# Designing a nanobody against a 3-N-acetylglucosaminyltransferase family protein

Target, a 3-N-acetylglucosaminyltransferase family protein from Orobanchaceae, possibly a single domain: MISMGQETSRTLCFIALFCFLNQGLCWAQTSLCSAKTFKIEEVETGKSEWKVDITNTCVCTSLELKLSCPDFNPLVKIDPSIISKYDDTHCLVNDGNPLHGGETFSFTYVGGFANFTLFDFWVACS

Starting nanobody, numbered sequentially rather than by an antibody scheme: QVQLQESGGGLVQAGGSLRLSCAASGRTSSIIGMGWFRQAPGTEREFVAAINVERGSPYYADSVKGRFTISIDKAKNTVYLQMNSLKPEDTAVYYCAAIVRNEYGFSQNYWGQGTQVTVSS

Predicted starting complex, target first:
């Protein structure tokens, strides 16, 4: 394990630096997708009826998309595969299925304003 | 920190099958998901399949759903991609990916070197 001496000169060696050289790995890992790259719009479409649009504006695919939803208590039952509470304050969207870059997942509900915010997701970036 | 070793690629006729494997080593306790991406010449790398390590929940791109099956052997930290009913359009370099949650809550991907899959008509 003595990587230090030898090759290294590659030094890598400049090492730190060259996270740049490996930039694909470094940058692809950290960069482009965060909670801020998701756009959640809730629009009242009728009395106590809401349309929710969740758009992944990142180039990367997201998986296991989860929302903070403590106030989500719909008056009419919703298909759990569309959105479901997995604890008192968090919801899983679309059974965790992929939301690709640029795609929008939409659904409607009846009830009070839920005020969804993004909680968590996996990034599947290249 | 995490190293990935792919195997199983090769040449196959359309309609045939291949099974890819990817073994993870290193700091594997932090892996939350594993999966496969592919890249054909002149295209961007695209998502193929992924699996949640803890729950075993699989996810697929629409283009492969019903033909490909992802599975995991947690004891070996190895993910598999069974590819059936292969088409020429599936020709690509297939990359294994490990999805790691860092201590700040962000996902971080590690990649293998890729294995070539070629489907002849």
């Amino acid at each position: 394990m003595i990587s230090m001496g030898q090759e290294t000169s590659r030094t890598l060696c400049f090492i730190a630096l060259f996270c740049f050289l490996n930039q694909g790995l470094c940058w692809a890992q950290t960069s482009l997708c965060s909670a801020k790259t998701f756009k959640i719009e809730e629009v009242e479409t009728g009395k106590s009826e809401w349309k929710v649009d969740i758009t992944n504006t990142c180039v990367c695919t997201s998986l296991e998309l989860k929302l903070s939803c403590p106030d989500f208590n719909p008056l009419v039952k919703i298909d759990p595969s569309i959105i479901s509470k997995y604890d008192d304050t968090h919801c899983l969207v679309n059974d965790g299925n992929p939301l690709h870059g640029g795609e929008t997942f939409s659904f409607t509900y009846v009830g009070g304003f839920a005020n969804f915010t993004l909680f968590d997701f996996w990034v599947a970036c290249s | 920190q995490v190293q990935l070793q792919e195997s199983g690629g090769g040449l196959v006729q359309a309609g045939g099958s291949l099974r890819l494997s990817c073994a993870a080593s290193g700091r594997t306790s932090s892996i939350i998901g594993m999966g496969w991406f592919r890249q054909a010449p002149g295209t961007e790398r695209e998502f193929v399949a992924a699996i949640n390590v803890e729950r075993g929940s699989p996810y697929y791109a629409d283009s492969v759903k019903g033909r490909f099956t992802i599975s995991i052997d947690k004891a070996k930290n190895t993910v598999y991609l069974q590819m059936n009913s292969l088409k020429p359009e599936d020709t690509a370099v297939y990359y294994c990916a490990a999805i790691v949650r860092n201590e700040y809550g962000f996902s971080q991907n590690y990649w293998g070197q890729g294995t070539q899959v070629t489907v002849s008509s």

All structures here are computer models, and their binding effects are predicted rather than measured.

## Candidate 1: Y59R

Q: The binder's Tyr59, in CDR2, rests against target Leu63, Glu64 and Gly96 to Pro98, and hydrogen-bonds to Glu64. How does arginine compare?

A: Y59R is predicted to weaken binding, so the starting design stays. No reliable pose emerges. Arginine could pair with Glu64, but probably cannot replace the ring's broad, flat surface.

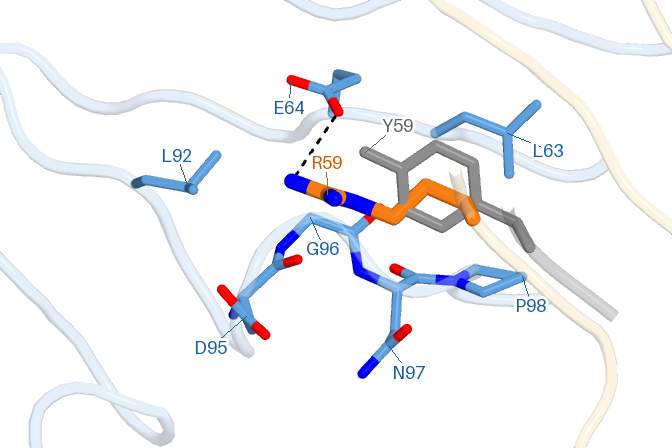
Y59R near target Leu63, Glu64 and Asp95 to Pro98, with the old side chain gray, the new one orange and target residues blue. Only one of the repeated predictions is pictured each time, with dashes for its possible hydrogen bonds; the description keeps to bonds found in a majority of the models.

## Candidate 2: N52V

Q: The binder's Asn52, in CDR2, hydrogen-bonds to target Glu64 and lies against both it and Trp122. What does valine do here?

A: The modelled interface deteriorates, and Asn52 is kept. The binder's placement becomes uncertain. Valine's side chain cannot donate a hydrogen bond, which likely makes it a poor neighbour for a carboxylate.

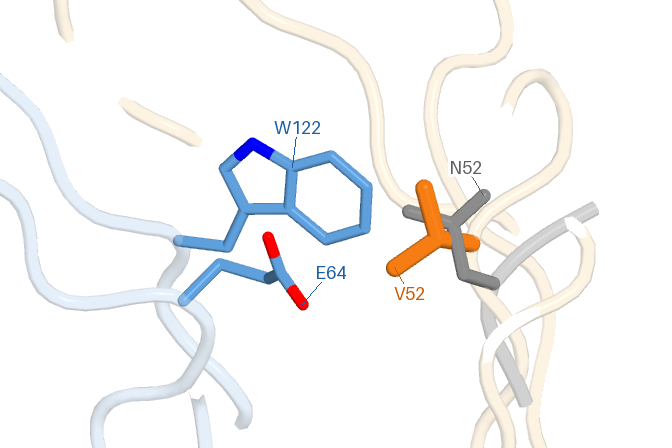
N52V beside target Glu64 and Trp122.

## Candidate 3: S107Q

Q: The binder's Ser107, in CDR3, only grazes target Phe121 and Trp122. What follows from a change to glutamine?

A: S107Q is predicted to boost binding greatly, and this becomes the best design so far. In a shifted pose, Gln107 hydrogen-bonds to the backbone of target Phe121 and Val123, leans on Trp122 and Val123, and forms a backbone-to-backbone hydrogen bond with target Ser31. The binder's framework Phe37 also gains contact with target Ser126. Glutamine's length probably lets its amide reach backbone groups that serine cannot.

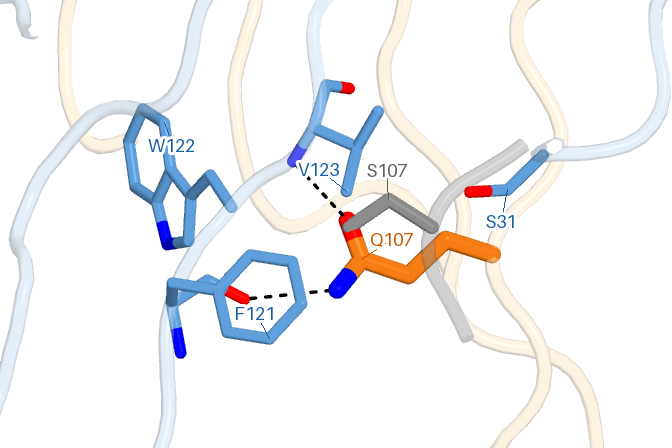
S107Q with target Ser31, Phe121, Trp122 and Val123, the old binder overlaid on the new pose.

## Candidate 4: N52R

Q: With Gln107 in place, binder Asn52 still hydrogen-bonds to target Glu64 and touches Trp122. How does arginine fare?

A: It is predicted to diminish binding and is dropped. Arg52 forms a salt bridge with Glu64 and keeps the Trp122 contact, while the pose moves and adds contacts elsewhere. These gains do not explain the decline, though the longer side chain may disturb the fit.

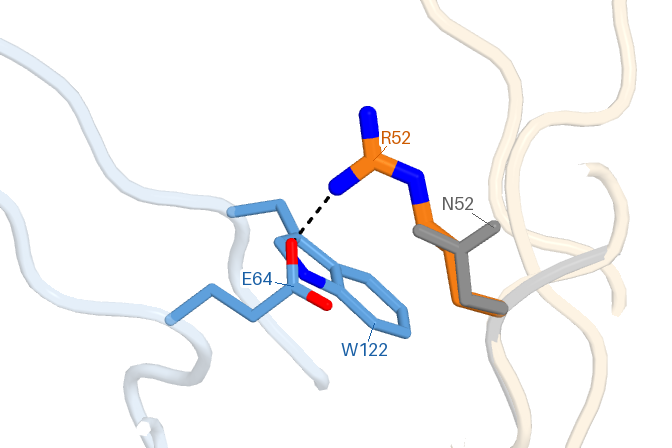
N52R with target Glu64 and Trp122, the old binder overlaid on the new pose.

## Candidate 5: Y59Q+Y110R

Q: Binder Tyr59 covers target Leu63, Glu64, Gly96 and Asn97, hydrogen-bonding to Glu64, while Tyr110 in CDR3 touches target Ala28. What if they become glutamine and arginine?

A: The pair is predicted to be very harmful, and both tyrosines stay. The model finds no dependable arrangement. Losing two aromatic surfaces is a plausible cause, but their shares cannot be separated.

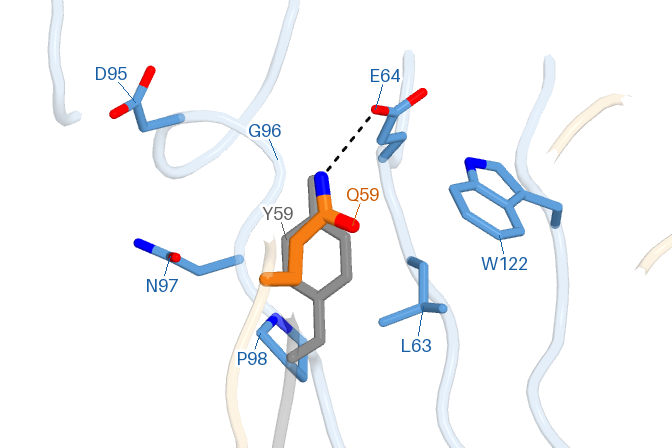
Y59Q among target Leu63, Glu64, Asp95 to Pro98 and Trp122.

## Candidate 6: G33Y+R101H

Q: Binder Gly33, in CDR1, brushes target Trp122, and Arg101, in CDR3, forms a salt bridge with target Asp120. What do tyrosine and histidine bring?

A: The modelled interface deteriorates sharply, so neither is kept. The pose is unresolved. Tyrosine may crowd the space glycine leaves, and histidine, shorter and mostly neutral, is unlikely to sustain the salt bridge.

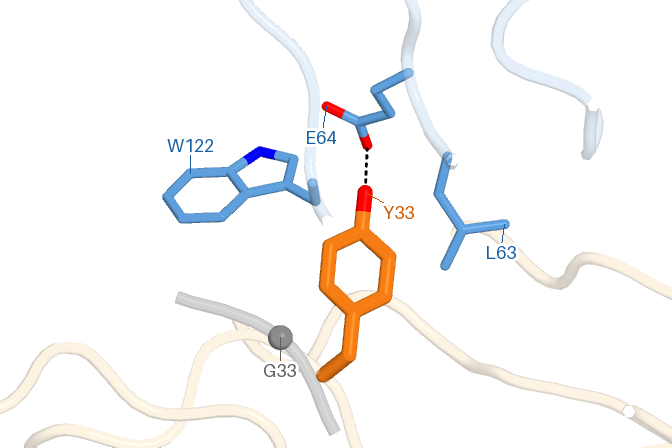
G33Y near target Leu63, Glu64 and Trp122.

## Candidate 7: S57G

Q: Binder Ser57, in CDR2, makes only marginal contact with target Glu64. What happens with glycine?

A: Binding is predicted to weaken, and serine stays. Gly57 has no consistent contact with the target. So small a contact change explains little, but glycine may loosen the loop carrying the binder's Asn52 and Tyr59.

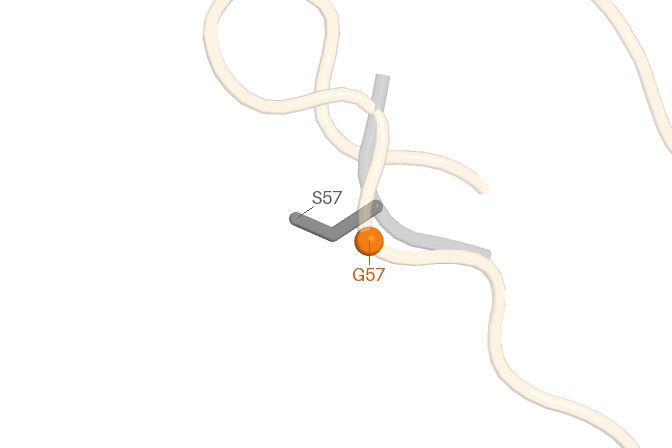
S57G with the old binder overlaid on the new pose and no target residue close enough to draw.

## Candidate 8: Y59H+N109S

Q: Binder Tyr59 spans the target's Leu63 and Glu64 patch, while Asn109, in CDR3, hydrogen-bonds to the backbone of target Gln29 and Cys125. How do histidine and serine compare?

A: Together they are predicted to be harmful and are discarded. His59 touches target Leu63 and Gly96 and hydrogen-bonds to Glu64, Asn97 and the Gly96 backbone. Ser109 meets target Trp27 but loses both of asparagine's bonds. The pose shifts, and binder Phe37 leaves target Ser126. The smaller ring, the lost bonds or both could be responsible.

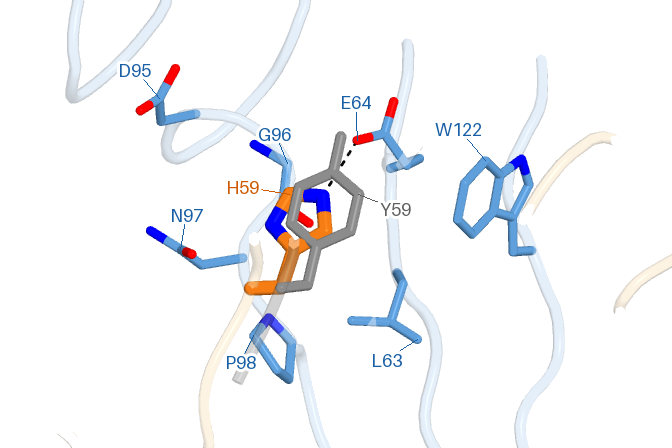
Y59H among target Leu63, Glu64, Asp95 to Pro98 and Trp122.

## Candidate 9: I32K+N52H

Q: Binder Ile32, in CDR1, sits against target Trp122, and Asn52 contacts both Trp122 and Glu64. What is the effect of lysine and histidine, respectively?

A: The pair is predicted to diminish binding and is set aside. Lys32 finds no lasting partner, and His52 keeps Trp122 but loses Glu64. Binder Tyr59 gains target Trp122 and binder Asn109 gains packing with target Cys125, apparently too little to offset the losses.

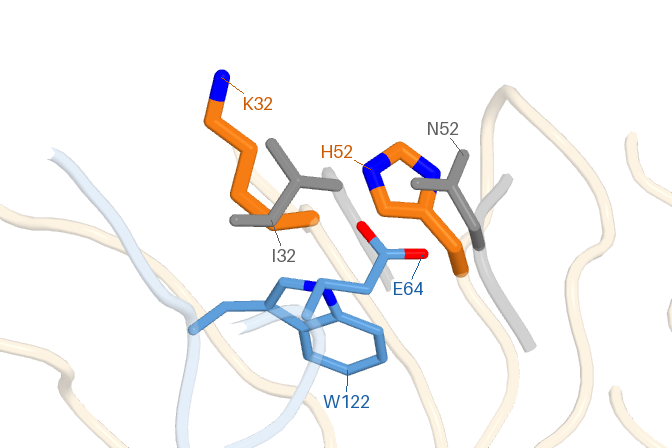
N52H and I32K near target Glu64 and Trp122.

## Candidate 10: N52A

Q: Binder Asn52 offers its amide to target Glu64 and its flank to Trp122. What if it is trimmed to alanine?

A: N52A is predicted to weaken binding severely, so asparagine remains. The pose shifts, and Ala52 touches only Trp122. This single mutation suggests that the Glu64 interaction matters and that the Trp122 contact alone is insufficient.

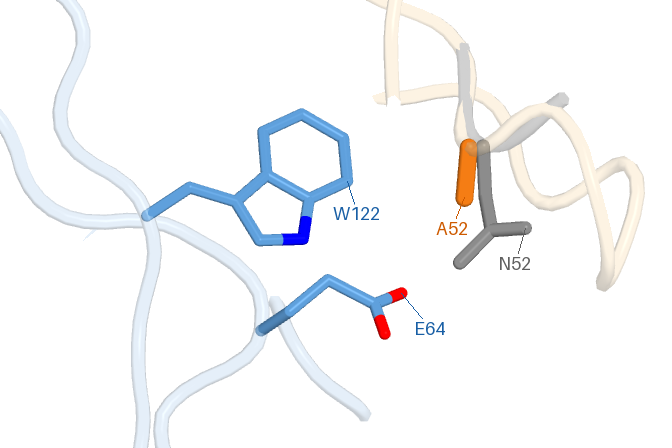
N52A with target Glu64 and Trp122, the old binder overlaid on the new pose.

## Candidate 11: R101I

Q: Binder Arg101 pairs with target Asp120. How does isoleucine do in its place?

A: Predicted binding diminishes steeply, and arginine is retained. No trustworthy pose results. A hydrocarbon side chain cannot form the salt bridge, whose loss is the likely cause.

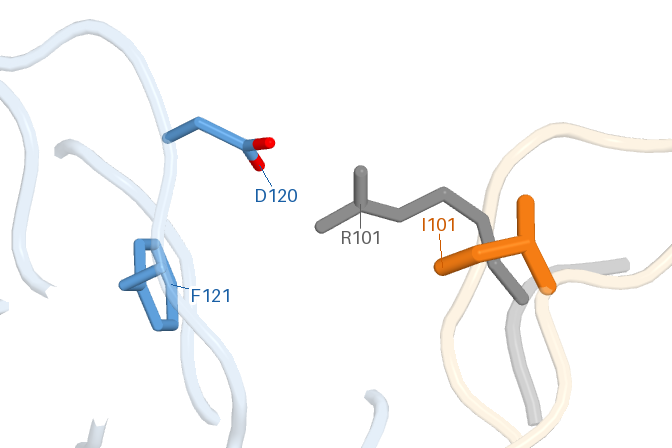
R101I near target Asp120 and Phe121.

## Candidate 12: N52S+R55F

Q: Two binder CDR2 residues engage target Glu64: Asn52 by a hydrogen bond, and Arg55 by a salt bridge that also puts it near the like-charged target Lys66. What do serine and phenylalanine change?

A: The modelled interface deteriorates, and neither mutation is adopted. Ser52 only skims Glu64 and Trp122, and Phe55 makes no stable contact. Losing both links to Glu64 probably outweighs any relief of repulsion from Lys66 and the new packing by binder Phe37, Phe47 and Ala50.

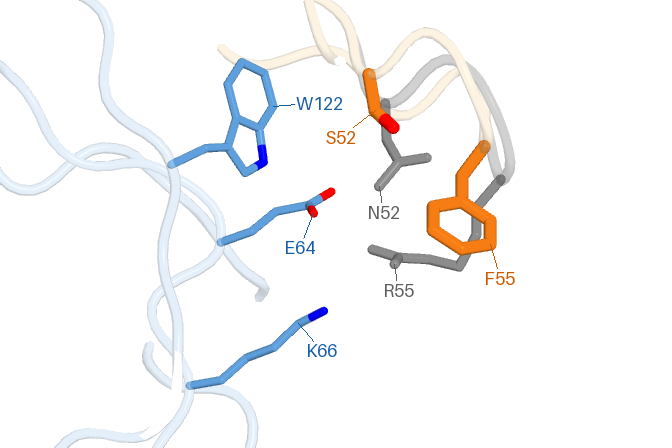
N52S and R55F near target Glu64, Lys66 and Trp122.

## Candidate 13: G33N+R101K

Q: Binder Gly33 lies at the edge of target Trp122, and Arg101 bridges to target Asp120. What happens with asparagine and lysine?

A: This combination is predicted to be very harmful and is dropped. The binder has no well-defined placement. Lysine preserves the charge but may not reproduce arginine's geometry, or position 33 may lack room for a side chain. The pair cannot tell us which.

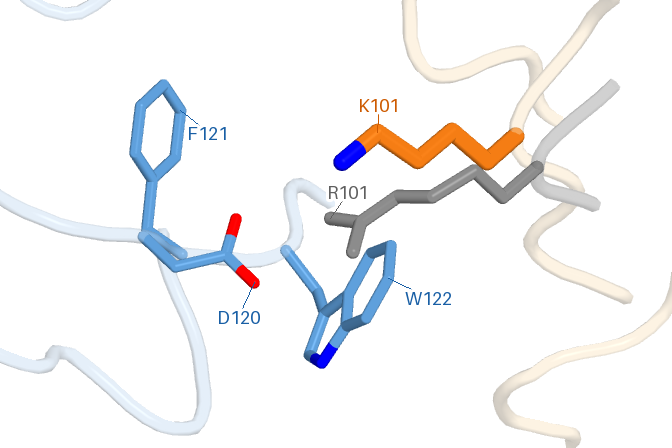
R101K near target Asp120, Phe121 and Trp122.

## Candidate 14: Y59E

Q: Binder Tyr59 lies across target Leu63, Gly96 and Asn97 and hydrogen-bonds to Glu64. How does glutamate fare?

A: Y59E is predicted to diminish binding drastically, so tyrosine stays. The model settles on no credible pose. Glutamate removes the ring and probably repels Glu64, which may be why it fares worse than arginine did.

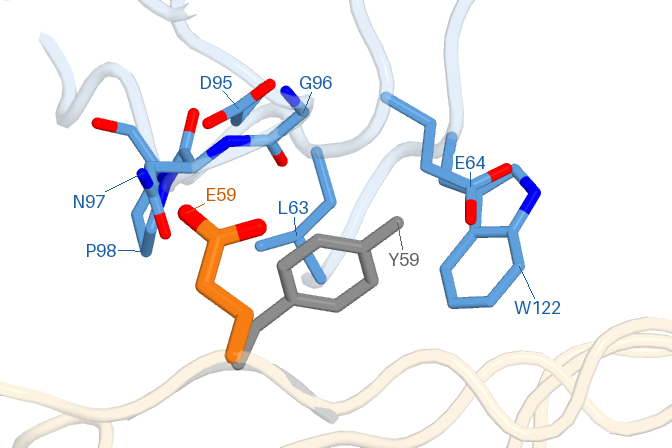
Y59E overlaid on the earlier pose, among target Leu63, Glu64, Asp95 to Pro98 and Trp122.

## Candidate 15: Q108E+N109Q

Q: In the binder's CDR3, Gln108 lightly touches target Gln29 and Thr30, and Asn109 hydrogen-bonds to the backbone of target Gln29 and Cys125. What follows from glutamate and glutamine, respectively?

A: The modelled interface improves greatly, and this becomes the best design so far. Glu108 just brushes target Ile15 and Thr30. Gln109 loses the Gln29 bond but keeps the one to Cys125 and now also nestles against that residue.

Binder Phe37, Phe47 and Ala50 gain contacts with target Cys125, Ala124 and Trp122, respectively, while binder Arg45, Asn52 and Gln107 lose packing with target Ser126, Trp122 and Val123. A better overall fit along the target's C-terminal stretch may explain the gain, but neither mutation can be credited alone.

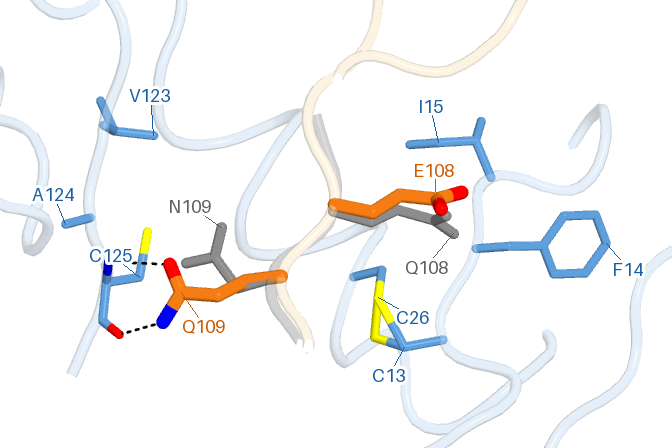
N109Q and Q108E near target Cys13 to Ile15, Cys26 and Val123 to Cys125, the old binder overlaid on the new pose.

## Candidate 16: N52E+Y59R

Q: Binder Asn52 and Tyr59 both hydrogen-bond to target Glu64, and Tyr59 now reaches target Pro98 and Trp122 too. What do glutamate and arginine do at these positions?

A: They are predicted to weaken binding greatly and are not carried forward. The pose cannot be assigned reliably. Y59R was already unfavorable in the starting design, and Glu52 likely adds repulsion from Glu64.

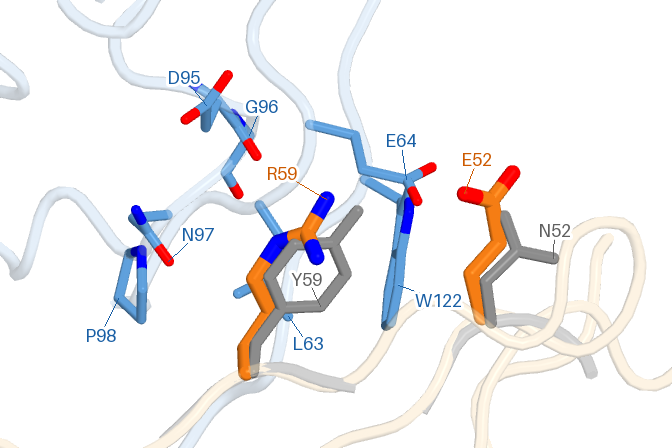
Y59R and N52E overlaid on the earlier pose, among target Leu63, Glu64, Asp95 to Pro98 and Trp122.

## Candidate 17: A50E+Q107F

Q: Binder Ala50, in CDR2, and Gln107 both touch target Trp122, and Gln107 hydrogen-bonds to the backbone of target Phe121 and Val123. How do glutamate and phenylalanine compare?

A: The modelled interface deteriorates badly, and both mutations are discarded. No convincing pose appears. Glu50 may bury a charge against Trp122, and phenylalanine's side chain cannot make glutamine's hydrogen bonds. Either could account for the result.

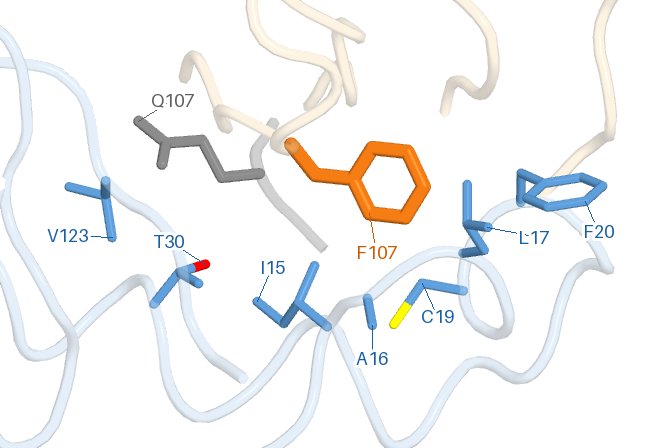
Q107F near target Ile15 to Leu17, Cys19, Phe20, Thr30 and Val123.

## The final design

Candidate 15, carrying S107Q+Q108E+N109Q, is the best overall. It has a confidently modelled interface and is predicted to bind far better than the starting design.

Final sequence: QVQLQESGGGLVQAGGSLRLSCAASGRTSSIIGMGWFRQAPGTEREFVAAINVERGSPYYADSVKGRFTISIDKAKNTVYLQMNSLKPEDTAVYYCAAIVRNEYGFQEQYWGQGTQVTVSS

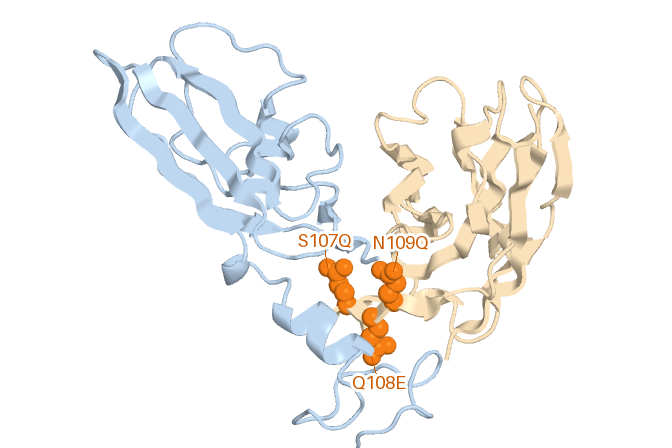
The final complex, with the target pale blue, the binder pale orange and the side chains that differ from the start as orange spheres.

## What this target wants from a binder

The predictions favor close packing along the target's C-terminal stretch. Binder Ile32, Ala50, Tyr59, Ile99 and Gln107 surround target Trp122, while framework Phe37, Phe47 and Trp111 cover target Ala124 to Ser126. Long, neutral amides suit the backbone there: Gln107 bonds to target Phe121 and Val123, and Gln109, tested only together with Glu108, bonds to Cys125.

Around target Glu64, the models favor a compact amide at binder position 52 and tyrosine's ring and hydroxyl at 59, with Arg55 supplying a salt bridge. Every candidate altering those positions fares worse, even when it offers Glu64 a new positive charge. The predictions also favor keeping binder Arg101, although its salt bridge to target Asp120 is not among the final model's contacts.

They argue against acidic residues facing Glu64, removing the hydrogen-bond donor at binder position 52, and glycine at 57. On the weaker evidence of paired mutations, they also disfavor enlarging binder Gly33 or placing a charge at binder positions 32 or 50, beside target Trp122.